Reading an antibody interface against a FeoA-like domain

The target is a ferrous iron transporter FeoA-like domain-containing protein from Acetoanaerobium, and the sequence shown may be a single domain of it. The binder is an antibody Fv. Every structure and binding verdict here comes from computation, and none from experiment.

Target sequence: MPLSMVSSNQEVTISDVIASAELKQKLMNMGFTKGCKLYVLQGLTKGSIMVKVRDSKVVLNASTAHKIQCS

Starting design: VH: QVQLVQSGAEVKKPGSSVKVSCKASGYTFTKYPINWVRQAPGQGLEWMGRIIISLDSTDYNGKFKGRVTITADKSTSTAYMELSSLRSEDTAVYYCARDDDNDNPAGYWGQGTLVTVSS VL: DIVMTQTPLSLPVTPGEPASISCRSSKSVVDSNGIYNFYWYLQKPGQSPQLLIYQASNRASGVPDRFSGSGSGTDFTLKISRVEAEDVGVYYCAQLYLGILTFGGGTKVEIK

In silico complex, binder last:
Amino acid sequence: MPLSMVSSNQEVTISDVIASAELKQKLMNMGFTKGCKLYVLQGLTKGSIMVKVRDSKVVLNASTAHKIQCS
Amino acid sequence: QVQLVQSGAEVKKPGSSVKVSCKASGYTFTKYPINWVRQAPGQGLEWMGRIIISLDSTDYNGKFKGRVTITADKSTSTAYMELSSLRSEDTAVYYCARDDDNDNPAGYWGQGTLVTVSS
Amino acid sequence: DIVMTQTPLSLPVTPGEPASISCRSSKSVVDSNGIYNFYWYLQKPGQSPQLLIYQASNRASGVPDRFSGSGSGTDFTLKISRVEAEDVGVYYCAQLYLGILTFGGGTKVEIK
Repeated sequence: MPLSMVSSNQEVTISDVIASAELKQKLMNMGFTKGCKLYVLQGLTKGSIMVKVRDSKVVLNASTAHKIQCS
Repeated sequence: QVQLVQSGAEVKKPGSSVKVSCKASGYTFTKYPINWVRQAPGQGLEWMGRIIISLDSTDYNGKFKGRVTITADKSTSTAYMELSSLRSEDTAVYYCARDDDNDNPAGYWGQGTLVTVSS
Repeated sequence: DIVMTQTPLSLPVTPGEPASISCRSSKSVVDSNGIYNFYWYLQKPGQSPQLLIYQASNRASGVPDRFSGSGSGTDFTLKISRVEAEDVGVYYCAQLYLGILTFGGGTKVEIK
């Protein structure tokens, strides 16, 4: 399930990042790596999703969030 | 079955601190956040904060201005709430509450812990 | 900051009659799936609170169907179609936004 479809107040685990090499590297540097846990603070709202990765709050646009596969 | 069992009542003096425990059982402790909610005598519910145990990450009600610290000990399946610089208006029942199995906030509640702050 | 305003503060009811509690949020938050992170809790006398309604309109497990939640935008309502003696207590609305849970002030339901 892409991250863009995950509801608020849920924990998910990253299964894959399906993006260009440049974007994939940027996401990995922010902590979006296979096996990493995310917590969705606010599901997709007005084109943005807010998550916690480790102890950092990160806002992603819908397009970027769609490229992060979760289980 | 899910259970949250809290530590016993406490009487504290102004300016001191209190640490309330919440022992969880009947589920995988790290799977769900633990919230802390208080209720002053005759008053409503006030959310203090929560811990997302799997991420070791907290969110706090800014009203408390850093007087609240929420922690968890995974080895004992116990969450803690510490409130410092106590005032008489901190007299309340303090609850821990786990999100439910559908990730709704505060779906399972502890029995509450009365903290009385008096000189 | 989100402010949740409940009305009425006190609701004396006759058993068998309907009851209605209103809650207004200062901020409407709905995700792209149309879900409101809006909740109702009941605290019966001498008990810890319990979740009653989740996501504005869904009954929690074990909650009788005489309880129904509705609303959209900033205005939400809890209805009890026929009040029973076991329904007395204080009802709280709540909204979850950006990881912060905000409760309304409560509505005390009593038998008159």

Residues are numbered sequentially along each chain, rather than by an antibody convention. The prefixes H: and L: mark the heavy and light chains, and target residues have no prefix.

The starting design sits mainly against the target's strands. H:P33 and H:I52 rest against Y39, while H:R50 hydrogen-bonds to Y39 and N9. Further along CDR-H2, H:S54 bonds to E11, H:L55, H:S57 and H:T58 gather around K52, and H:D59 forms salt bridges with K52 and K57. CDR-H3 reaches N9 through H:D99 and H:D103. In the light chain, L:L96 touches N9, L:Y97 and L:L98 lie against Q42, and L:S32 bonds to the backbone of L44. Each variant is made from the best design so far, the incumbent, and compared with it.

1. The substitution L:L98A, in CDR-L3, is expected to enhance affinity. The leucine lies against the strand residues Q42 and M50. Alanine keeps the M50 contact and meets Q42 through a backbone hydrogen bond instead of through packing. The smaller side chain may let the loop settle more comfortably against the strand. This variant becomes the incumbent.

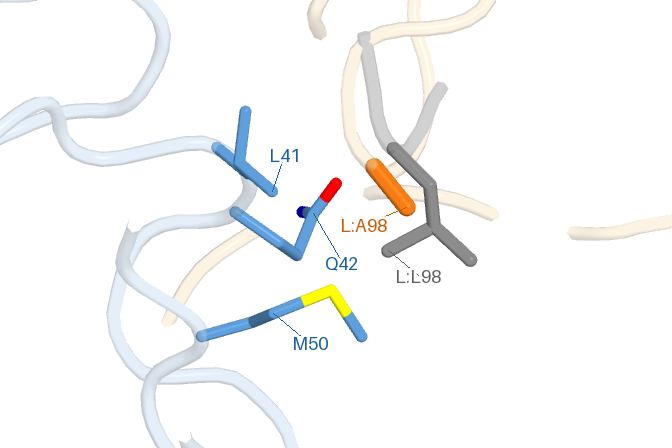
L:L98A beside L41, Q42 and M50, with the old side chain in gray, the new one in orange and target residues in blue. Each close-up shows one of several predicted models, with close polar atoms joined by dashes; the text follows the consensus of the predictions, so the two can differ.

2. Combining H:S57Q in CDR-H2 with L:S32I in CDR-L1 gives a much lower predicted affinity. In the incumbent, H:S57 hydrogen-bonds to K52 and D55, and L:S32 nestles against L44, backbone to backbone. The variant has no reliable modelled placement, so its contacts cannot be read. Both substitutions put larger side chains at close contacts, but this pair cannot show which is responsible. Neither is kept.

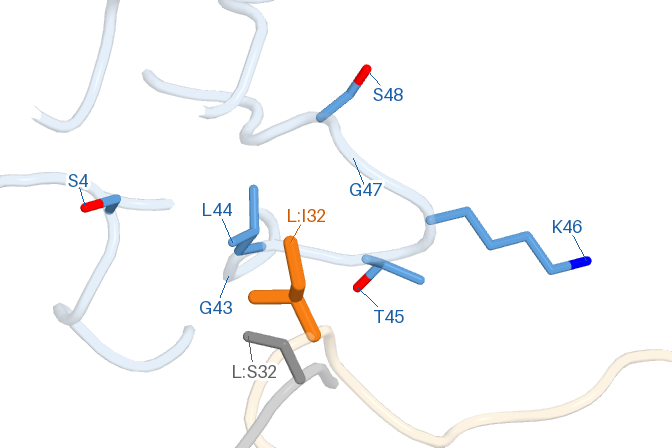
L:S32I near G43, L44, T45 and K46, with the variant laid onto the earlier design's pose.

3. With H:L55I in CDR-H2 and L:A98D in CDR-L3, the design is predicted to bind far worse. The leucine leans on K52, whereas isoleucine, which branches closer to the backbone, only grazes K37, Y39 and K52. Aspartate still contacts M50, but the backbone bond to Q42 is gone and a charge now sits beside a nonpolar side chain. Either change could be costly, and the incumbent stays.

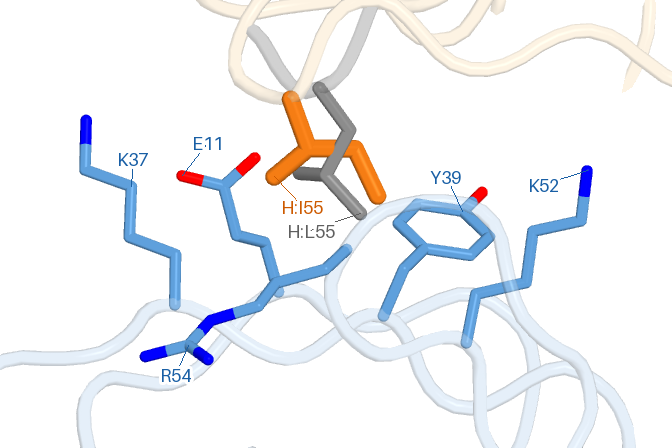
H:L55I among E11, K37, Y39, K52 and R54.

4. H:I52H, also in CDR-H2, is predicted to be very harmful. Isoleucine provides a nonpolar surface for the ring of Y39. With histidine, the prediction no longer settles on a dependable binding position. A flat, polar ring is probably a poor replacement for the aliphatic shape at this spot, and isoleucine is retained.

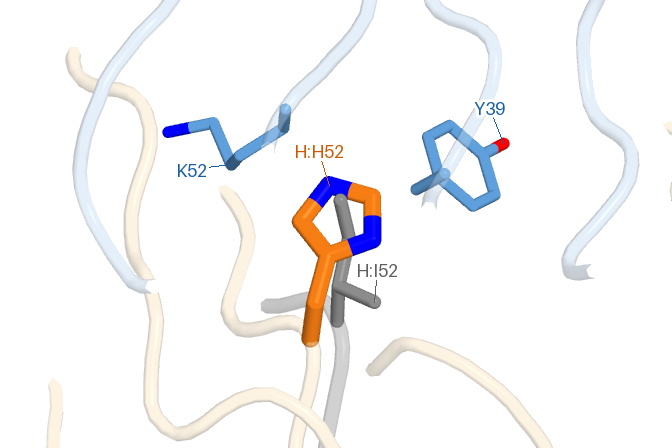
H:I52H next to Y39 and K52.

5. The variant L:L96P comes out far behind in the prediction. This CDR-L3 leucine rests against N9, and once it is replaced the complex cannot be modelled with confidence. Proline shortens the side chain, removes a backbone NH and restricts the loop's angles, so it may disturb both the N9 contact and the neighbouring residues that meet Q42. It is discarded.

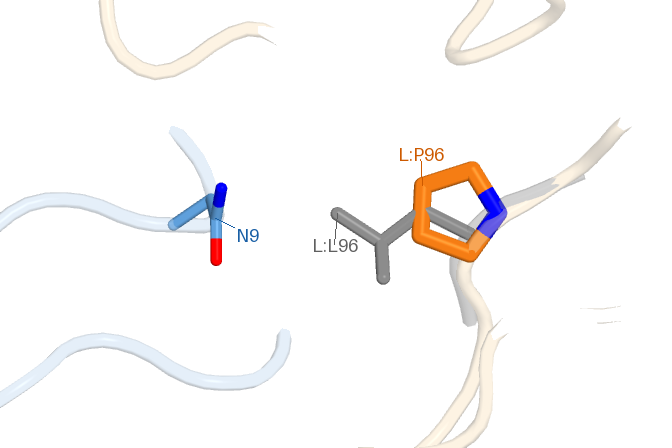
L:L96P near N9, with the variant superimposed on the earlier design's pose.

6. H:S54L in CDR-H2 is expected to reduce affinity sharply. The serine hydrogen-bonds to E11, and the leucine variant leaves the docking uncertain. Leucine has no hydroxyl to offer a carboxylate and needs more room, either of which could account for the result. The serine remains.

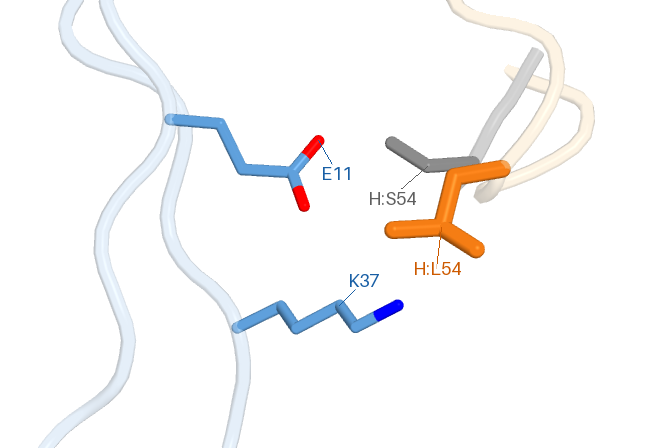
H:S54L beside E11 and K37, shown with the variant placed on the earlier design's pose.

7. Predicted affinity is far lower when H:P33M in CDR-H1 is paired with L:I35T in CDR-L1. The proline sits against Y39, while the isoleucine only brushes S7. No trustworthy arrangement emerges for the variant. Replacing a compact ring with a long, flexible chain at Y39 is the likelier cause, although the two substitutions are not separated. Both are dropped.

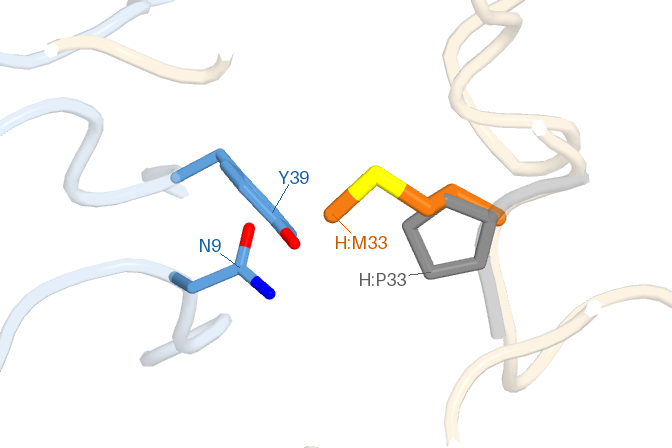
H:P33M near N9 and Y39, with the variant overlaid on the earlier design's pose.

8. A variant carrying H:S57G in CDR-H2 and H:N104W in CDR-H3 is predicted to bind worse. Glycine gives up the serine's hydrogen bonds to K52 and D55 and is left only faintly in touch with that region. Tryptophan, for all its size, skims N9 just as the asparagine does. H:I52 gains contact with K52, and the H:T58 backbone gains a bond to D55, but the net result is still a loss. Having no side chain at H:57 may be the problem, though the tryptophan could contribute. The incumbent stands.

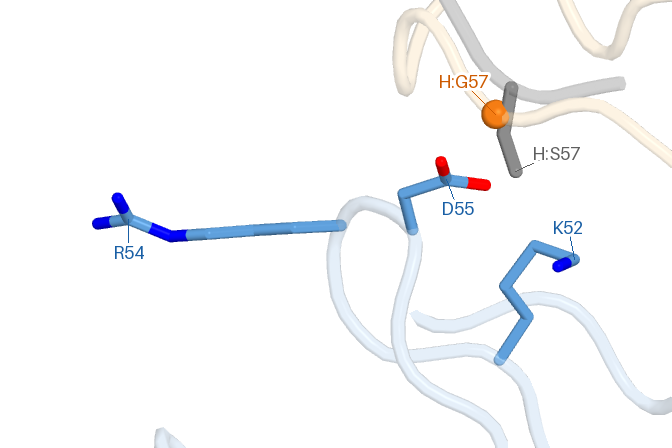
H:S57G with K52, R54 and D55.

9. H:D103N, in CDR-H3, comes out ahead in the prediction. The aspartate makes a backbone hydrogen bond to N9 and lies against Q10. Asparagine preserves both and adds a hydrogen bond to Q10. The two side chains are nearly the same size, but the neutral amide can donate as well as accept hydrogen bonds, which plausibly suits a glutamine partner. The substitution is carried into the new incumbent.

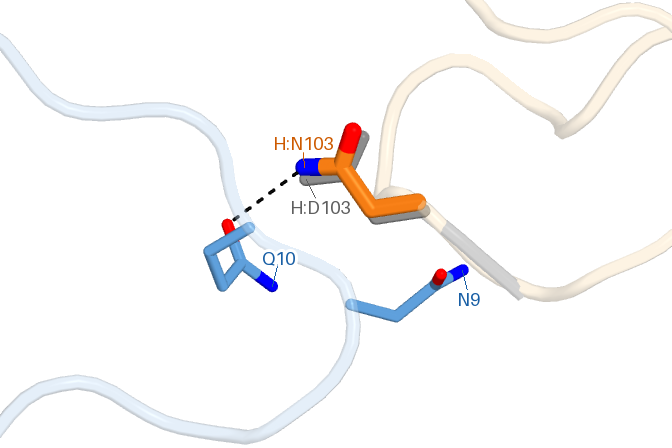
H:D103N alongside N9 and Q10.

10. The CDR-H2 substitution H:D56T is predicted to be harmless, with affinity about the same. Aspartate and threonine alike make only marginal contact with the target's D55. Removing a negative charge near another might seem useful, but this position appears too peripheral for it to matter. With no clear gain, the incumbent is unchanged.

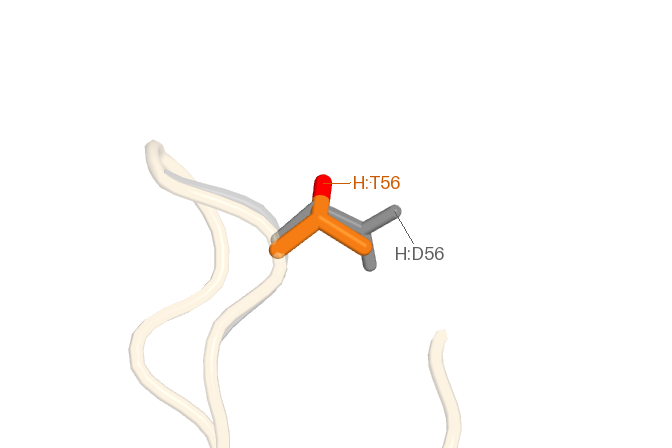
H:D56T, with no target residue close enough to be drawn.

11. Together, H:D99E in CDR-H3 and L:N37S in CDR-L1 are expected to reduce affinity greatly. The aspartate hydrogen-bonds to N9, but the longer glutamate bonds to Y39 instead. The light-chain asparagine bonds to S8, which the shorter serine hardly reaches. H:R50 and the backbone of H:N103 also lose their bonds to N9. The network around N9 seems to depend on precise geometry, although the loss cannot be assigned to one substitution. Neither is adopted.

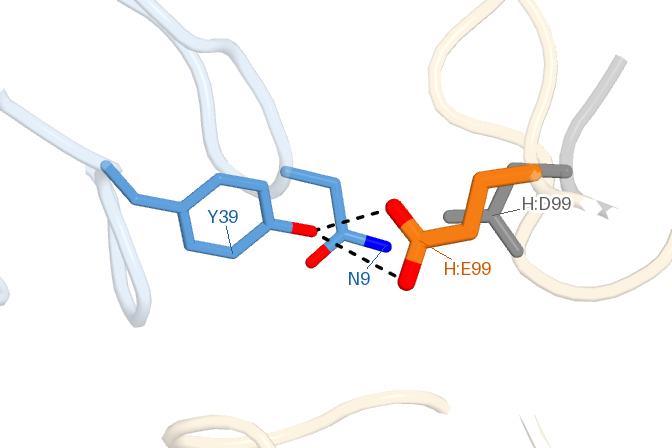
H:D99E with N9 and Y39.

12. On its own, H:L55Y is predicted to bind much worse. Leucine lies against K52, while tyrosine spreads over E11, K37, L38 and Y39 and hydrogen-bonds to the backbone of the K37 to Y39 strand. These contacts look attractive and do not readily explain the outcome. One clue is that tyrosine, like isoleucine in variant 3, fails to keep the packing against K52, so leucine's particular shape may matter. The leucine stays.

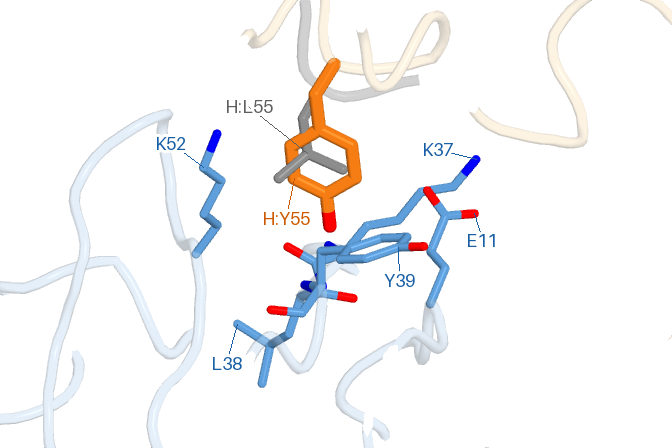
H:L55Y amid E11, K37, L38, Y39 and K52.

13. H:S57Q, now without a second substitution, is predicted to be very harmful. In the current incumbent, serine both touches K52 and hydrogen-bonds to it. Glutamine still touches K52 but bonds to D55, and H:L55 loses its own hold on K52. The longer side chain probably crowds this part of CDR-H2, and it is rejected. This substitution could be enough to explain variant 2, which leaves the effect of L:S32I unknown.

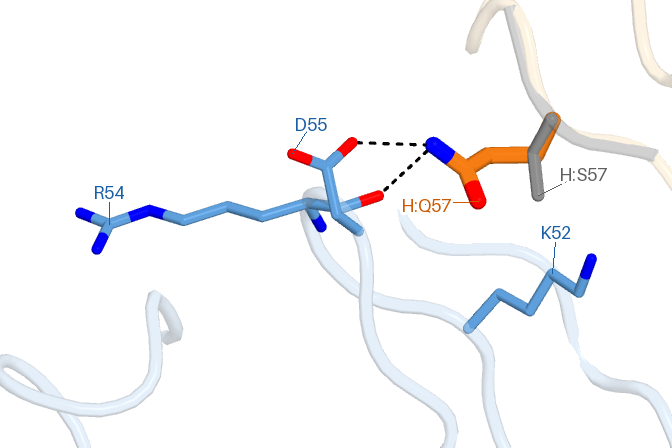
H:S57Q near K52, R54 and D55.

14. Predicted affinity is higher with H:S57A in CDR-H2 and L:A56V in CDR-L2. Alanine gives up the serine's hydrogen bond to K52 and fits against both K52 and D55. Nearby, H:L55 gains contact with E11 and the H:T58 backbone bonds to D55. L:56 makes no lasting contact with the target as either alanine or valine. The contacts point toward H:A57, whose methyl group may fill a space that glycine leaves empty and glutamine overfills, but an indirect effect of the valine cannot be excluded. Both pass into the incumbent.

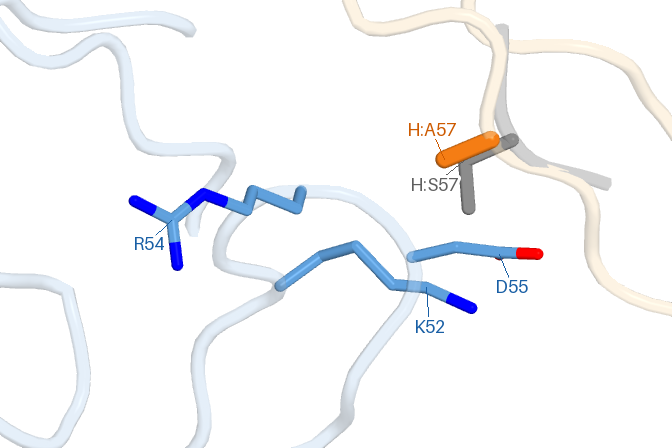
H:S57A against K52, R54 and D55.

15. The pair H:A57S and L:A98L, which restores the starting residues at both sites, comes out behind in the prediction. Serine hydrogen-bonds to K52 and D55, but H:L55 loses E11 and H:T58 loses its backbone bond to D55. Leucine lies against Q42 and M50 and keeps the backbone bond to Q42, so that bond does not require alanine and is unlikely to explain variant 1 by itself. The result is consistent with a preference for alanine at these sites, without showing each one's share. Both alanines are kept.

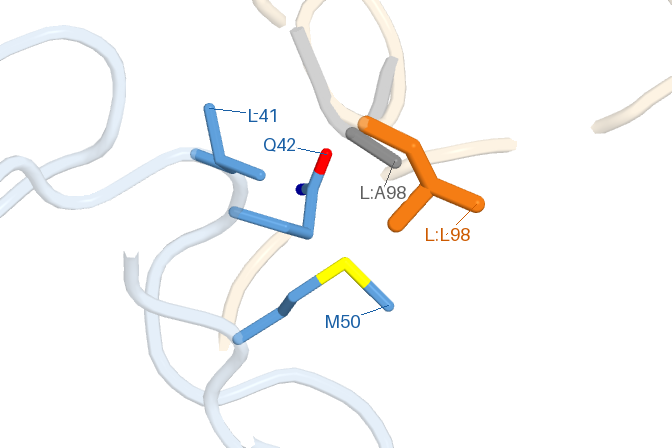
L:A98L beside L41, Q42 and M50.

The best design overall is variant 14, which differs from the start by H:S57A, H:D103N, L:A56V and L:L98A. It is predicted to bind far better than the starting design, and its interface is modelled with confidence.

Final design: VH: QVQLVQSGAEVKKPGSSVKVSCKASGYTFTKYPINWVRQAPGQGLEWMGRIIISLDATDYNGKFKGRVTITADKSTSTAYMELSSLRSEDTAVYYCARDDDNNNPAGYWGQGTLVTVSS VL: DIVMTQTPLSLPVTPGEPASISCRSSKSVVDSNGIYNFYWYLQKPGQSPQLLIYQVSNRASGVPDRFSGSGSGTDFTLKISRVEAEDVGVYYCAQLYAGILTFGGGTKVEIK

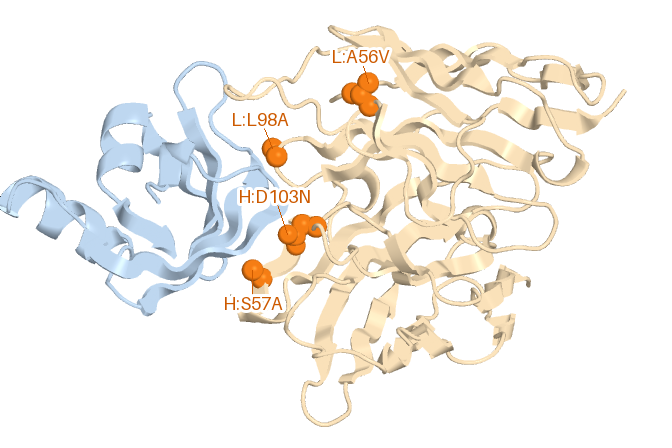
The whole final complex, with the target in pale blue, the binder in pale orange and the side chains that differ from the start as orange spheres.

For this target, the predictions favor a close fit to the exposed strands. Around N9 and Q10, they favor the polar network of H:R50, H:D99 and the neutral amide of H:N103, with L:L96 alongside. Y39 is served by compact nonpolar side chains at H:P33 and H:I52, and E11 by the small hydroxyl of H:S54. At K52, the favored arrangement combines leucine at H:55 and a small side chain at H:57, apparently best as alanine, with the H:T58 backbone and the negative charge of H:D59. In the light chain, alanine is preferred at L:98 beside M50, while the backbones of L:G99, L:A98 and L:S32 bond to L41, Q42 and L44.

The predictions argue against histidine at H:52, leucine at H:54, tyrosine at H:55, glutamine at H:57 and proline at L:96. Lengthening H:D99 and placing a charge at L:98 are also suspect, though each appears only in a pair. Extra bulk at close contacts generally fares poorly in these models, even when it brings new hydrogen bonds.